Designing a nanobody against a DUF4404 family protein

The site on this target, a DUF4404 family protein from Methylococcales, is a helical surface where charged side chains lie among aliphatic ones. A binder that covers the nonpolar groups also takes water away from the nearby charges, and the chemical problem is to make that exchange worthwhile. Nothing here has been assayed: the structures and all effects on binding are a model's predictions.

Target sequence: MIQDTIVKINALIERADRLTSEQRRQLLDLIAQLQRDIQLIETVDHEQAQSVAVLAKLASHEYLRAEQNPELIAMAEKGLALAIEDYEESHPKLYQTLQSLCIALRGLGV

Starting nanobody: EVQLQESGGGLVQAGGSLRLSCAASGRTISSYDTGWFRQAPGKEREFVAEIEGGSGRTYYADSVKGRFTISRDNAKNTVYLQMNSLKPEDTAVYYCAADDFYSPSPIYWGQGTQVTVSS

Residues are numbered sequentially along each chain, with no antibody scheme. In the starting complex, binder Asp33 and Glu50 form salt bridges with target Lys8 and Arg15. Binder Glu52, Lys65 and Asp99 pair with target Arg15, Asp17 and Lys8, respectively. The nanobody's Phe37, Phe47, Tyr59, Ile107 and Trp109 lie along the target helix from Asp4 to Arg15, while its Phe101 touches target Lys8, Lys57, Leu58 and His61.

Every mutation is in the binder. Each mutant is built on and compared with the parent, meaning the best design so far.

Mutant 1. Glu50Gln + Glu52Trp + Phe101Glu + Pro106Lys is disfavored by the calculation. In CDR2, Gln50 keeps only a hydrogen bond to target Arg15, and Trp52 loses the salt bridge to it. In CDR3, Glu101 gives up the ring's packing, while Lys106 gains a backbone hydrogen bond to target Lys8 in a shifted pose. Lost charge pairing and lost packing may both contribute. The starting design remains the parent.

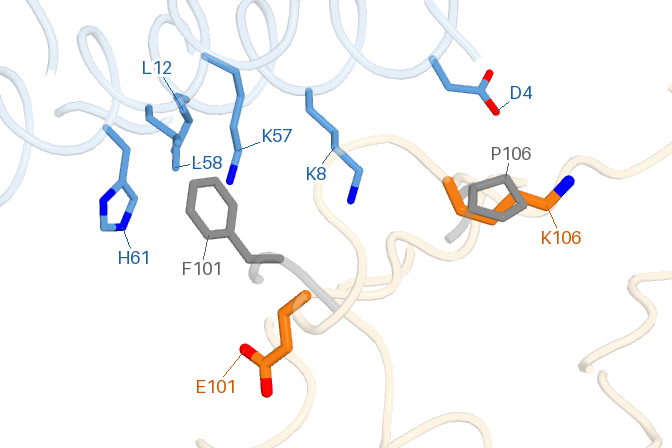
Phe101Glu and Pro106Lys, with old side chains in gray, new ones in orange, and target residues including Lys8, Leu58 and His61 in blue. Throughout, dashed lines are the polar contacts of just the one model drawn; the discussion ignores those that don't recur across predictions.

Mutant 2. With Asp33Glu + Gly53Pro + Tyr102Gly + Pro104Glu, computed binding goes up sharply. The longer acid at CDR1 position 33 still bridges target Lys8 and Arg15. Positions 53 and 104 have no stable contact before or after, and 102 only grazes the target. The pose shifts, bringing binder Asp99 to target Lys57 and binder Phe101 to target Leu12, while the salt bridges from binder Glu52 and Lys65 disappear. Longer reach or altered loop shape may improve the seating, but no mutation can be credited alone. All four carry forward in the new parent.

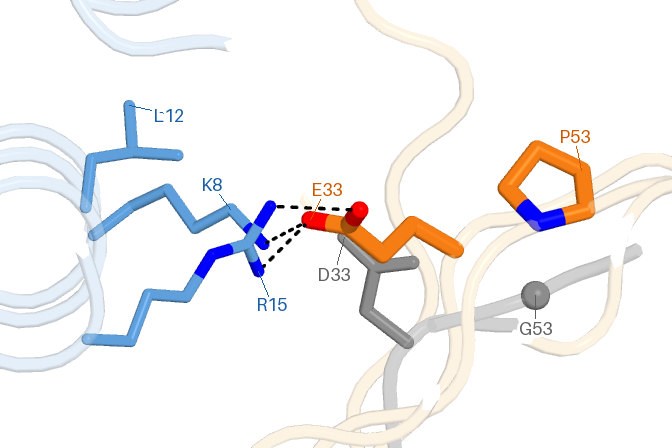
Asp33Glu and Gly53Pro with target Lys8, Leu12 and Arg15.

Mutant 3. Ser103Tyr is predicted to stabilize the complex. The serine in CDR3 only brushes target Val54 and Leu58, whereas tyrosine lies against Val54, Leu55 and Leu58 and hydrogen bonds to target Ser51. A phenol seems well matched to this stretch of helix, offering a ring to the aliphatic patch and a hydroxyl to its polar edge. This mutant becomes the parent.

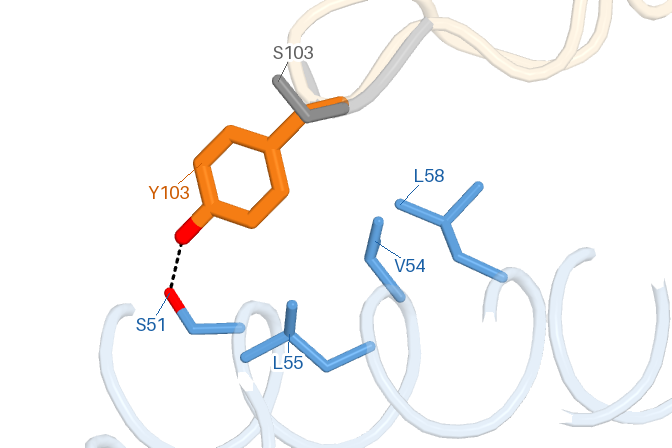
Ser103Tyr with target Ser51, Val54, Leu55 and Leu58.

Mutant 4. For Tyr59Phe + Asp99Met + Phe101Pro + Ile107Val, the predicted effect is strongly negative. The model cannot place this nanobody reliably, so its contacts are unknown. In the parent, Asp99 pairs with target Lys57 and Phe101 sits among target Lys8, Leu12, Leu58 and His61. Removing that charge and that ring together is a plausible cause.

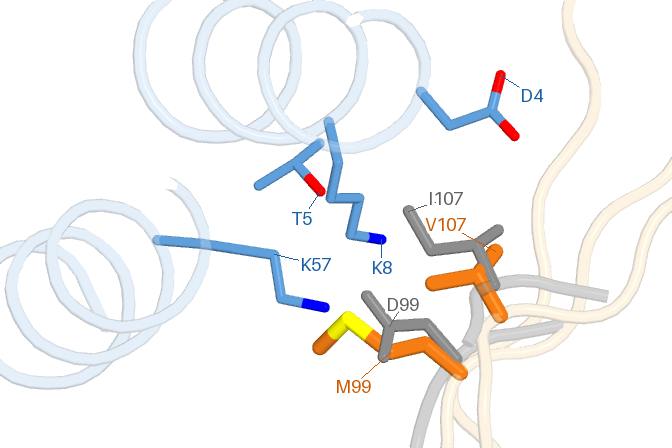
Ile107Val and Asp99Met laid onto the parent's pose, with target Asp4, Lys8 and Lys57.

Mutant 5. Tyr59Arg makes the modelled interaction much weaker, and no dependable pose emerges. The parent's tyrosine, in CDR2, rests against target Arg15. An arginine here would replace an aromatic surface with a positive charge beside another positive charge, so both repulsion and lost packing are possible explanations.

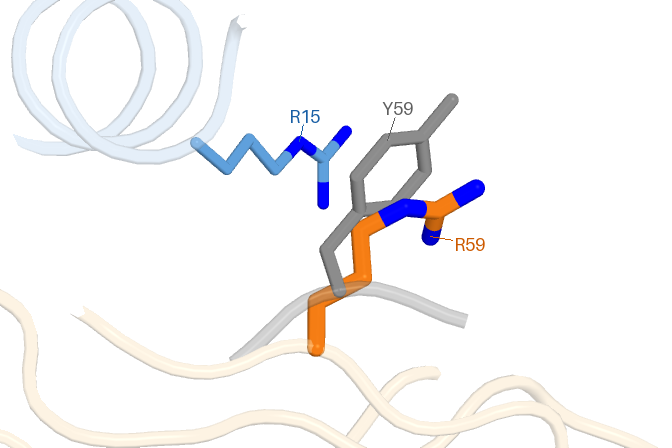
Tyr59Arg with target Arg15.

Mutant 6. Glu50Tyr + Tyr59Pro + Phe101Glu + Tyr103Trp is heavily disfavored by the calculation, which leaves the binding geometry uncertain. The mutations remove an acid paired with target Lys8 and Arg15, along with the rings at binder positions 59 and 101. With so much changed, the result says little about whether tryptophan could suit the patch around target Leu55.

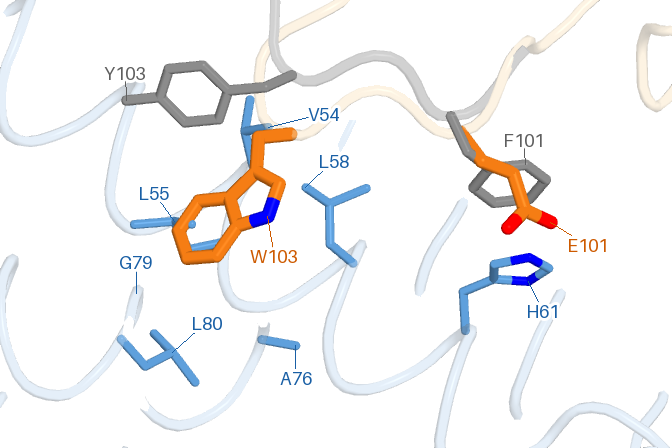
Tyr103Trp and Phe101Glu superimposed on the parent's pose, with target Val54, Leu55, Leu58 and His61.

Mutant 7. With Ile107Ser, computed binding goes down steeply. The CDR3 isoleucine leans on target Asp4 and Lys8, while serine scarcely reaches target Lys8 and Lys57. The hydrogen bonds from binder Tyr103 to target Ser51 and from binder Trp109 to target Asp4 also go, though binder Arg45 gains a salt bridge to Asp4. The isoleucine's packing may help hold the rest of the loop in place.

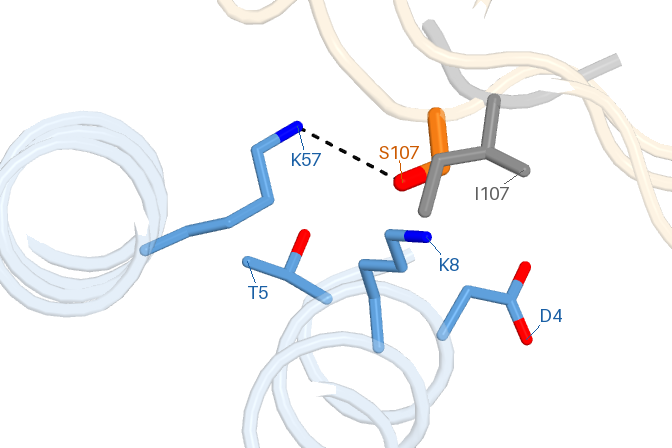
Ile107Ser with target Asp4, Thr5, Lys8 and Lys57.

Mutant 8. Phe101Ser is predicted to destabilize the complex severely. Phenylalanine spans target Lys8 and Leu12 on one helix and Leu58 and His61 on another, but serine makes no lasting contact. The nanobody moves, and its Tyr103 loses target Ser51 and Leu55. New salt bridges form elsewhere, yet they apparently cannot replace a ring buried between helices.

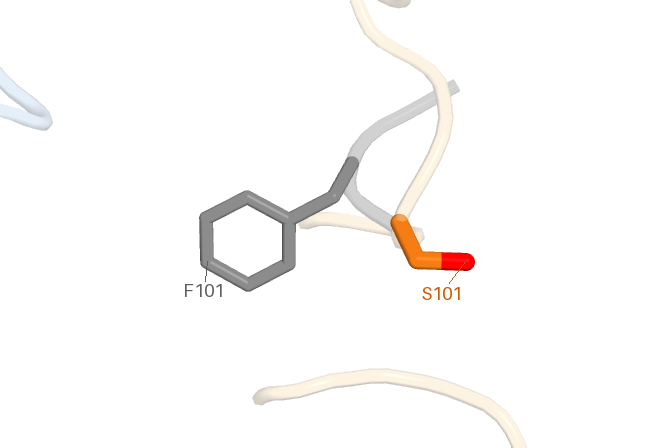
Phe101Ser with the parent laid onto the mutant's pose and no target residue near enough to draw.

Mutant 9. Glu33Tyr has a large negative predicted effect, with no trustworthy placement of the binder. Glutamate at this position pairs with target Lys8 and Arg15. Tyrosine is neutral and bulkier, so it probably leaves those charges less well compensated and may crowd them too.

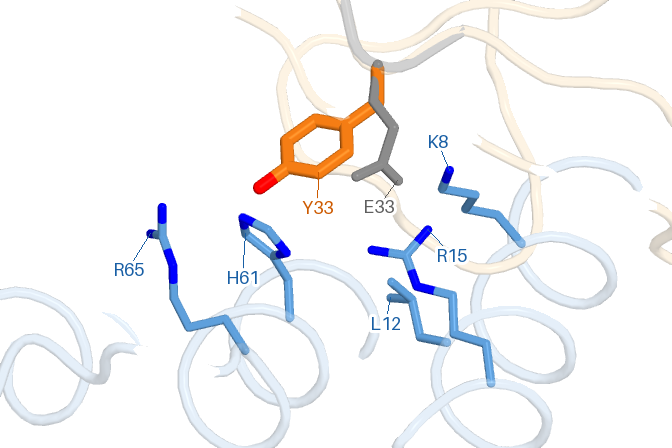
Glu33Tyr laid onto the parent's pose, with target Lys8, Leu12, Arg15 and His61.

Mutant 10. With Glu50Gly + Tyr59Ile + Tyr103Gln + Ile107Phe, the modelled interaction gets far weaker. The pose is too uncertain to read. Judging from the parent, target Arg15 would lose an acidic partner and an aromatic neighbor, and target Val54, Leu55 and Leu58 would lose the ring that covers them.

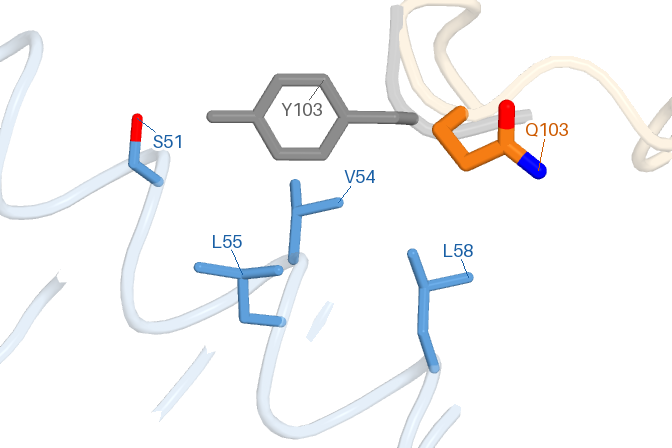
Tyr103Gln overlaid on the parent's pose, with target Ser51, Val54, Leu55 and Leu58.

Mutant 11. Tyr59Phe + Tyr103Phe + Pro106Arg + Ile107Pro is strongly disfavored by the calculation. Phe59 still rests on target Arg15. Phe103, lacking the hydroxyl that bonds to target Ser51, now lies against target Leu58 and Met75. Arg106 gives up packing against target Met1, Pro107 loses target Asp4, and binder Phe101 slips from target Lys8 and Leu58 toward Lys57. The cost seems to arise in CDR3, though it cannot be assigned to one mutation.

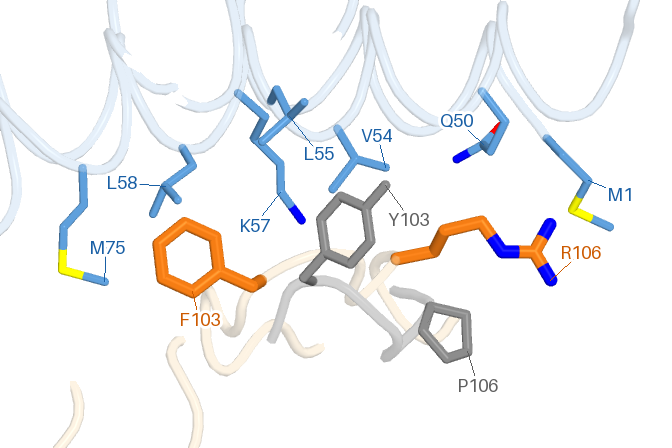
Tyr103Phe and Pro106Arg with target Met1, Val54, Leu58 and Met75.

Mutant 12. For Glu33Asp + Phe101Ala + Tyr103Gly + Glu104Leu, computed binding goes down by a wide margin. Asp33 keeps the salt bridges to target Lys8 and Arg15, but Ala101 reaches only target His61 and Gly103 merely skims target Lys57. Leu104 picks up target Val54, which is probably too little to offset the missing rings.

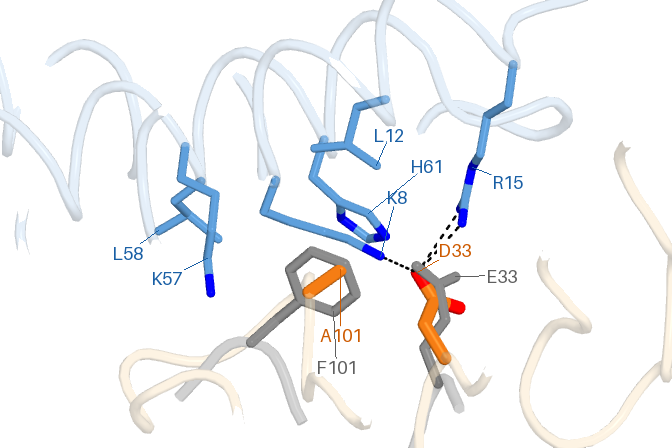
Phe101Ala and Glu33Asp with target Lys8, Arg15, Leu58 and His61.

Mutant 13. Glu33Gln + Glu50Thr + Phe101Thr + Tyr103Arg is predicted to destabilize the complex greatly, and the model settles on no reliable arrangement. The acids facing target Lys8 and Arg15 become neutral, and the rings around target Leu58 give way to polar side chains. Electrostatic attraction and nonpolar burial presumably suffer together.

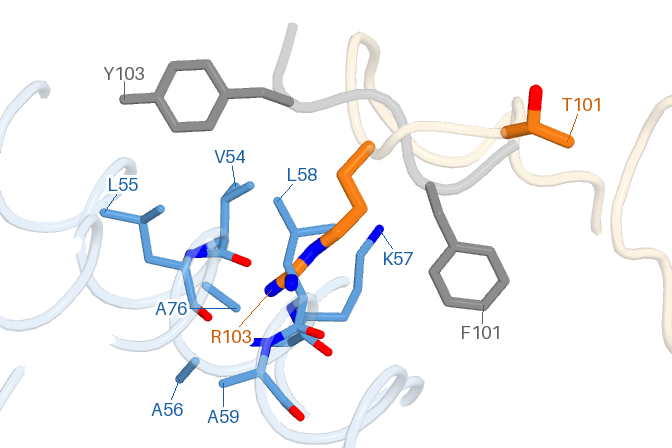
Phe101Thr and Tyr103Arg laid onto the parent's pose, with target Val54, Leu55, Lys57 and Leu58.

Mutant 14. With Tyr59Asp, the modelled interaction gets much weaker. Aspartate still touches target Arg15, which might seem a natural partner, but it also sits close to the like charge of target Asp17. Taken with Tyr59Arg, this suggests that a position between opposite target charges is better served by a neutral ring than by a charge of either sign.

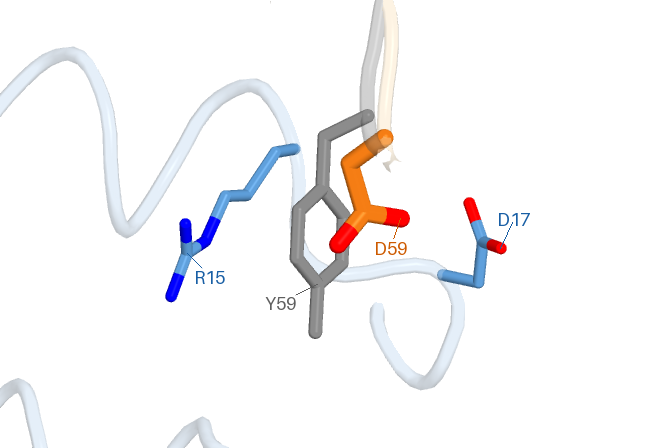
Tyr59Asp with target Arg15 and Asp17.

Mutant 15. The predicted effect of Asp99Tyr + Phe101Arg + Pro106Asn + Ile107Met is large and negative. Tyr99 offers target Lys57 a hydrogen bond in place of a salt bridge, Arg101 finds no stable partner, and Asn106 only grazes the target. Met107 contacts target Asp4 and Val7 in an altered pose, where binder Tyr103 loses target Ser51, Leu55 and Leu58. Arginine is probably a poor fit for the lysine-flanked site that Phe101 occupies, although it is not tested alone.

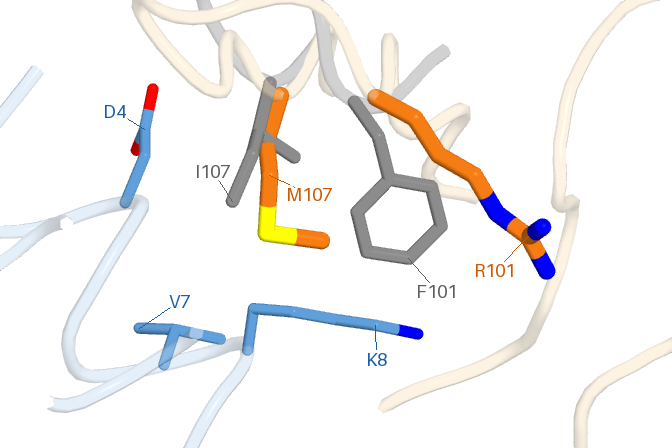
Ile107Met and Phe101Arg, with the parent laid onto the mutant's pose beside target Asp4, Val7 and Lys8.

Mutant 16. Thr28Pro + Glu33Asp + Phe101Ile + Glu104Leu is disfavored by the calculation. Position 28 in CDR1 stays out of steady contact, Asp33 retains its salt bridges, and Leu104 meets target Val54. Ile101 keeps target Lys8 and His61 but misses Leu12 and Leu58, while binder Tyr103 loses target Ser51 and Leu55. Thinner coverage of the leucines is a likely contributor.

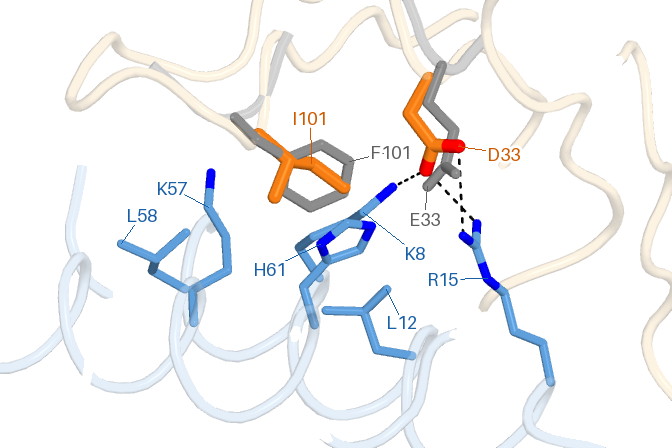
Phe101Ile and Glu33Asp with target Lys8, Leu12, Arg15 and His61.

Mutant 17. With Phe101Ile alone, computed binding goes down. Isoleucine holds on to target His61 but loses Lys8, Leu12 and Leu58. The penalty is smaller than for serine, which suggests that nonpolar character supplies part of what this site needs and the breadth of the ring supplies more.

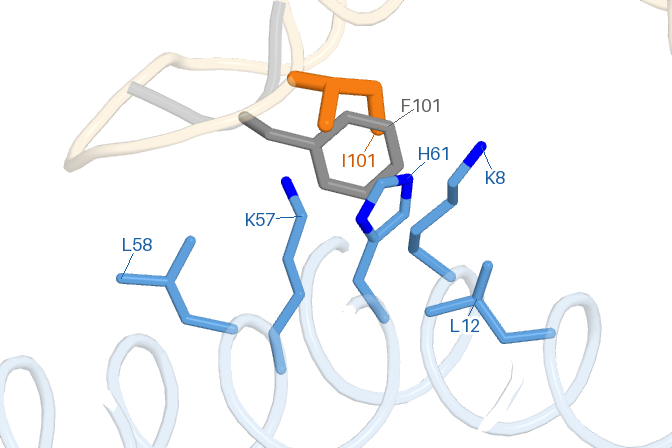
Phe101Ile with target Lys8, Leu12, Leu58 and His61.

Mutant 18. Glu33Asp + Glu50Asp + Asp99Glu + Ile107Phe is predicted to destabilize the complex strongly, although every charge is conserved. Asp33 keeps its partners, Asp50 loses target Lys8, and Glu99 gains a salt bridge to it. Phe107 still lies against target Asp4 and Lys8. The pose shifts, however, and binder Phe101 comes away from target Lys8, Leu12 and Leu58. Side-chain length and bulk appear to govern how the neighboring ring is seated.

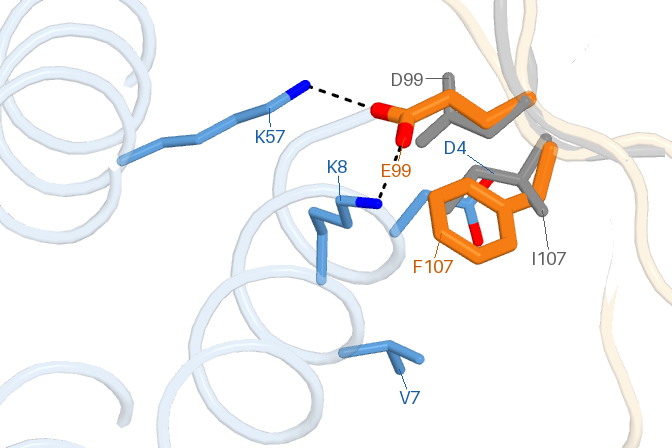
Ile107Phe and Asp99Glu, with the parent laid onto the mutant's pose beside target Asp4, Val7, Lys8 and Lys57.

Mutant 19. Ile107Asp makes the modelled interaction weaker. Aspartate stays against target Asp4, hydrogen bonds to target Thr5 and pairs with target Lys57. Packing against target Lys8 is lost, as is the hydrogen bond from binder Trp109 to target Asp4. The new polar contacts may explain why aspartate costs less than serine, while still not repaying the lost packing and the desolvation of a charge.

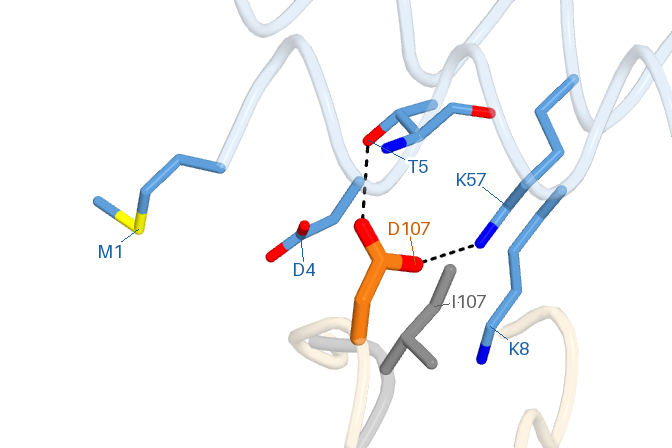
Ile107Asp with target Asp4, Thr5, Lys8 and Lys57.

The best design overall is mutant 3, which carries Asp33Glu + Gly53Pro + Tyr102Gly + Ser103Tyr + Pro104Glu. Its computed binding is far stronger than that of the starting nanobody, and its interface is modelled with confidence.

Final nanobody: EVQLQESGGGLVQAGGSLRLSCAASGRTISSYETGWFRQAPGKEREFVAEIEPGSGRTYYADSVKGRFTISRDNAKNTVYLQMNSLKPEDTAVYYCAADDFGYESPIYWGQGTQVTVSS

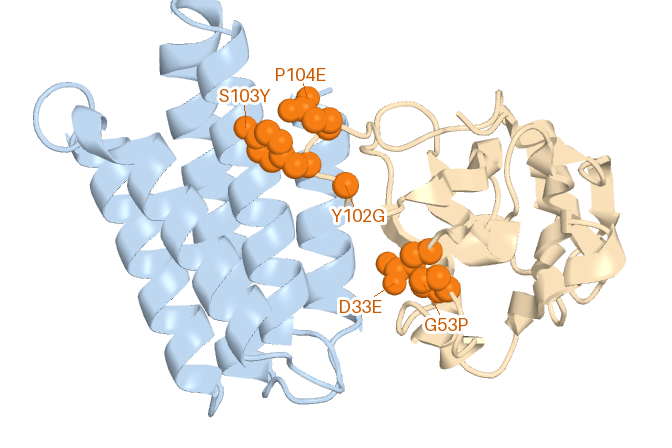
The whole final complex, with the target in pale blue, the binder in pale orange and side chains that differ from the start as orange spheres.

Against this target, the predictions favor a binder that combines acids facing the basic residues with aromatic rings over the aliphatic ones. The preferred acids are Glu33 and Glu50 opposite target Lys8 and Arg15, and Asp99 opposite target Lys57, though only position 33 is probed by a single mutation. The preferred rings are Phe101 between target Leu12 and Leu58, and Tyr103 across target Val54, Leu55 and Leu58 with a hydrogen bond to Ser51. The calculation also favors neutral, aromatic Tyr59 beside target Arg15 and branched, nonpolar Ile107 against target Asp4 and Lys8. The binder's framework Phe37, Phe47 and Trp109 complete the interface but are never varied.

The predictions argue against a charge of either sign at binder position 59, a bulky neutral residue at 33, and smaller or polar side chains at 101 and 107. They also call for care with conservative swaps made together, and with any new salt bridge that comes at the expense of nonpolar packing.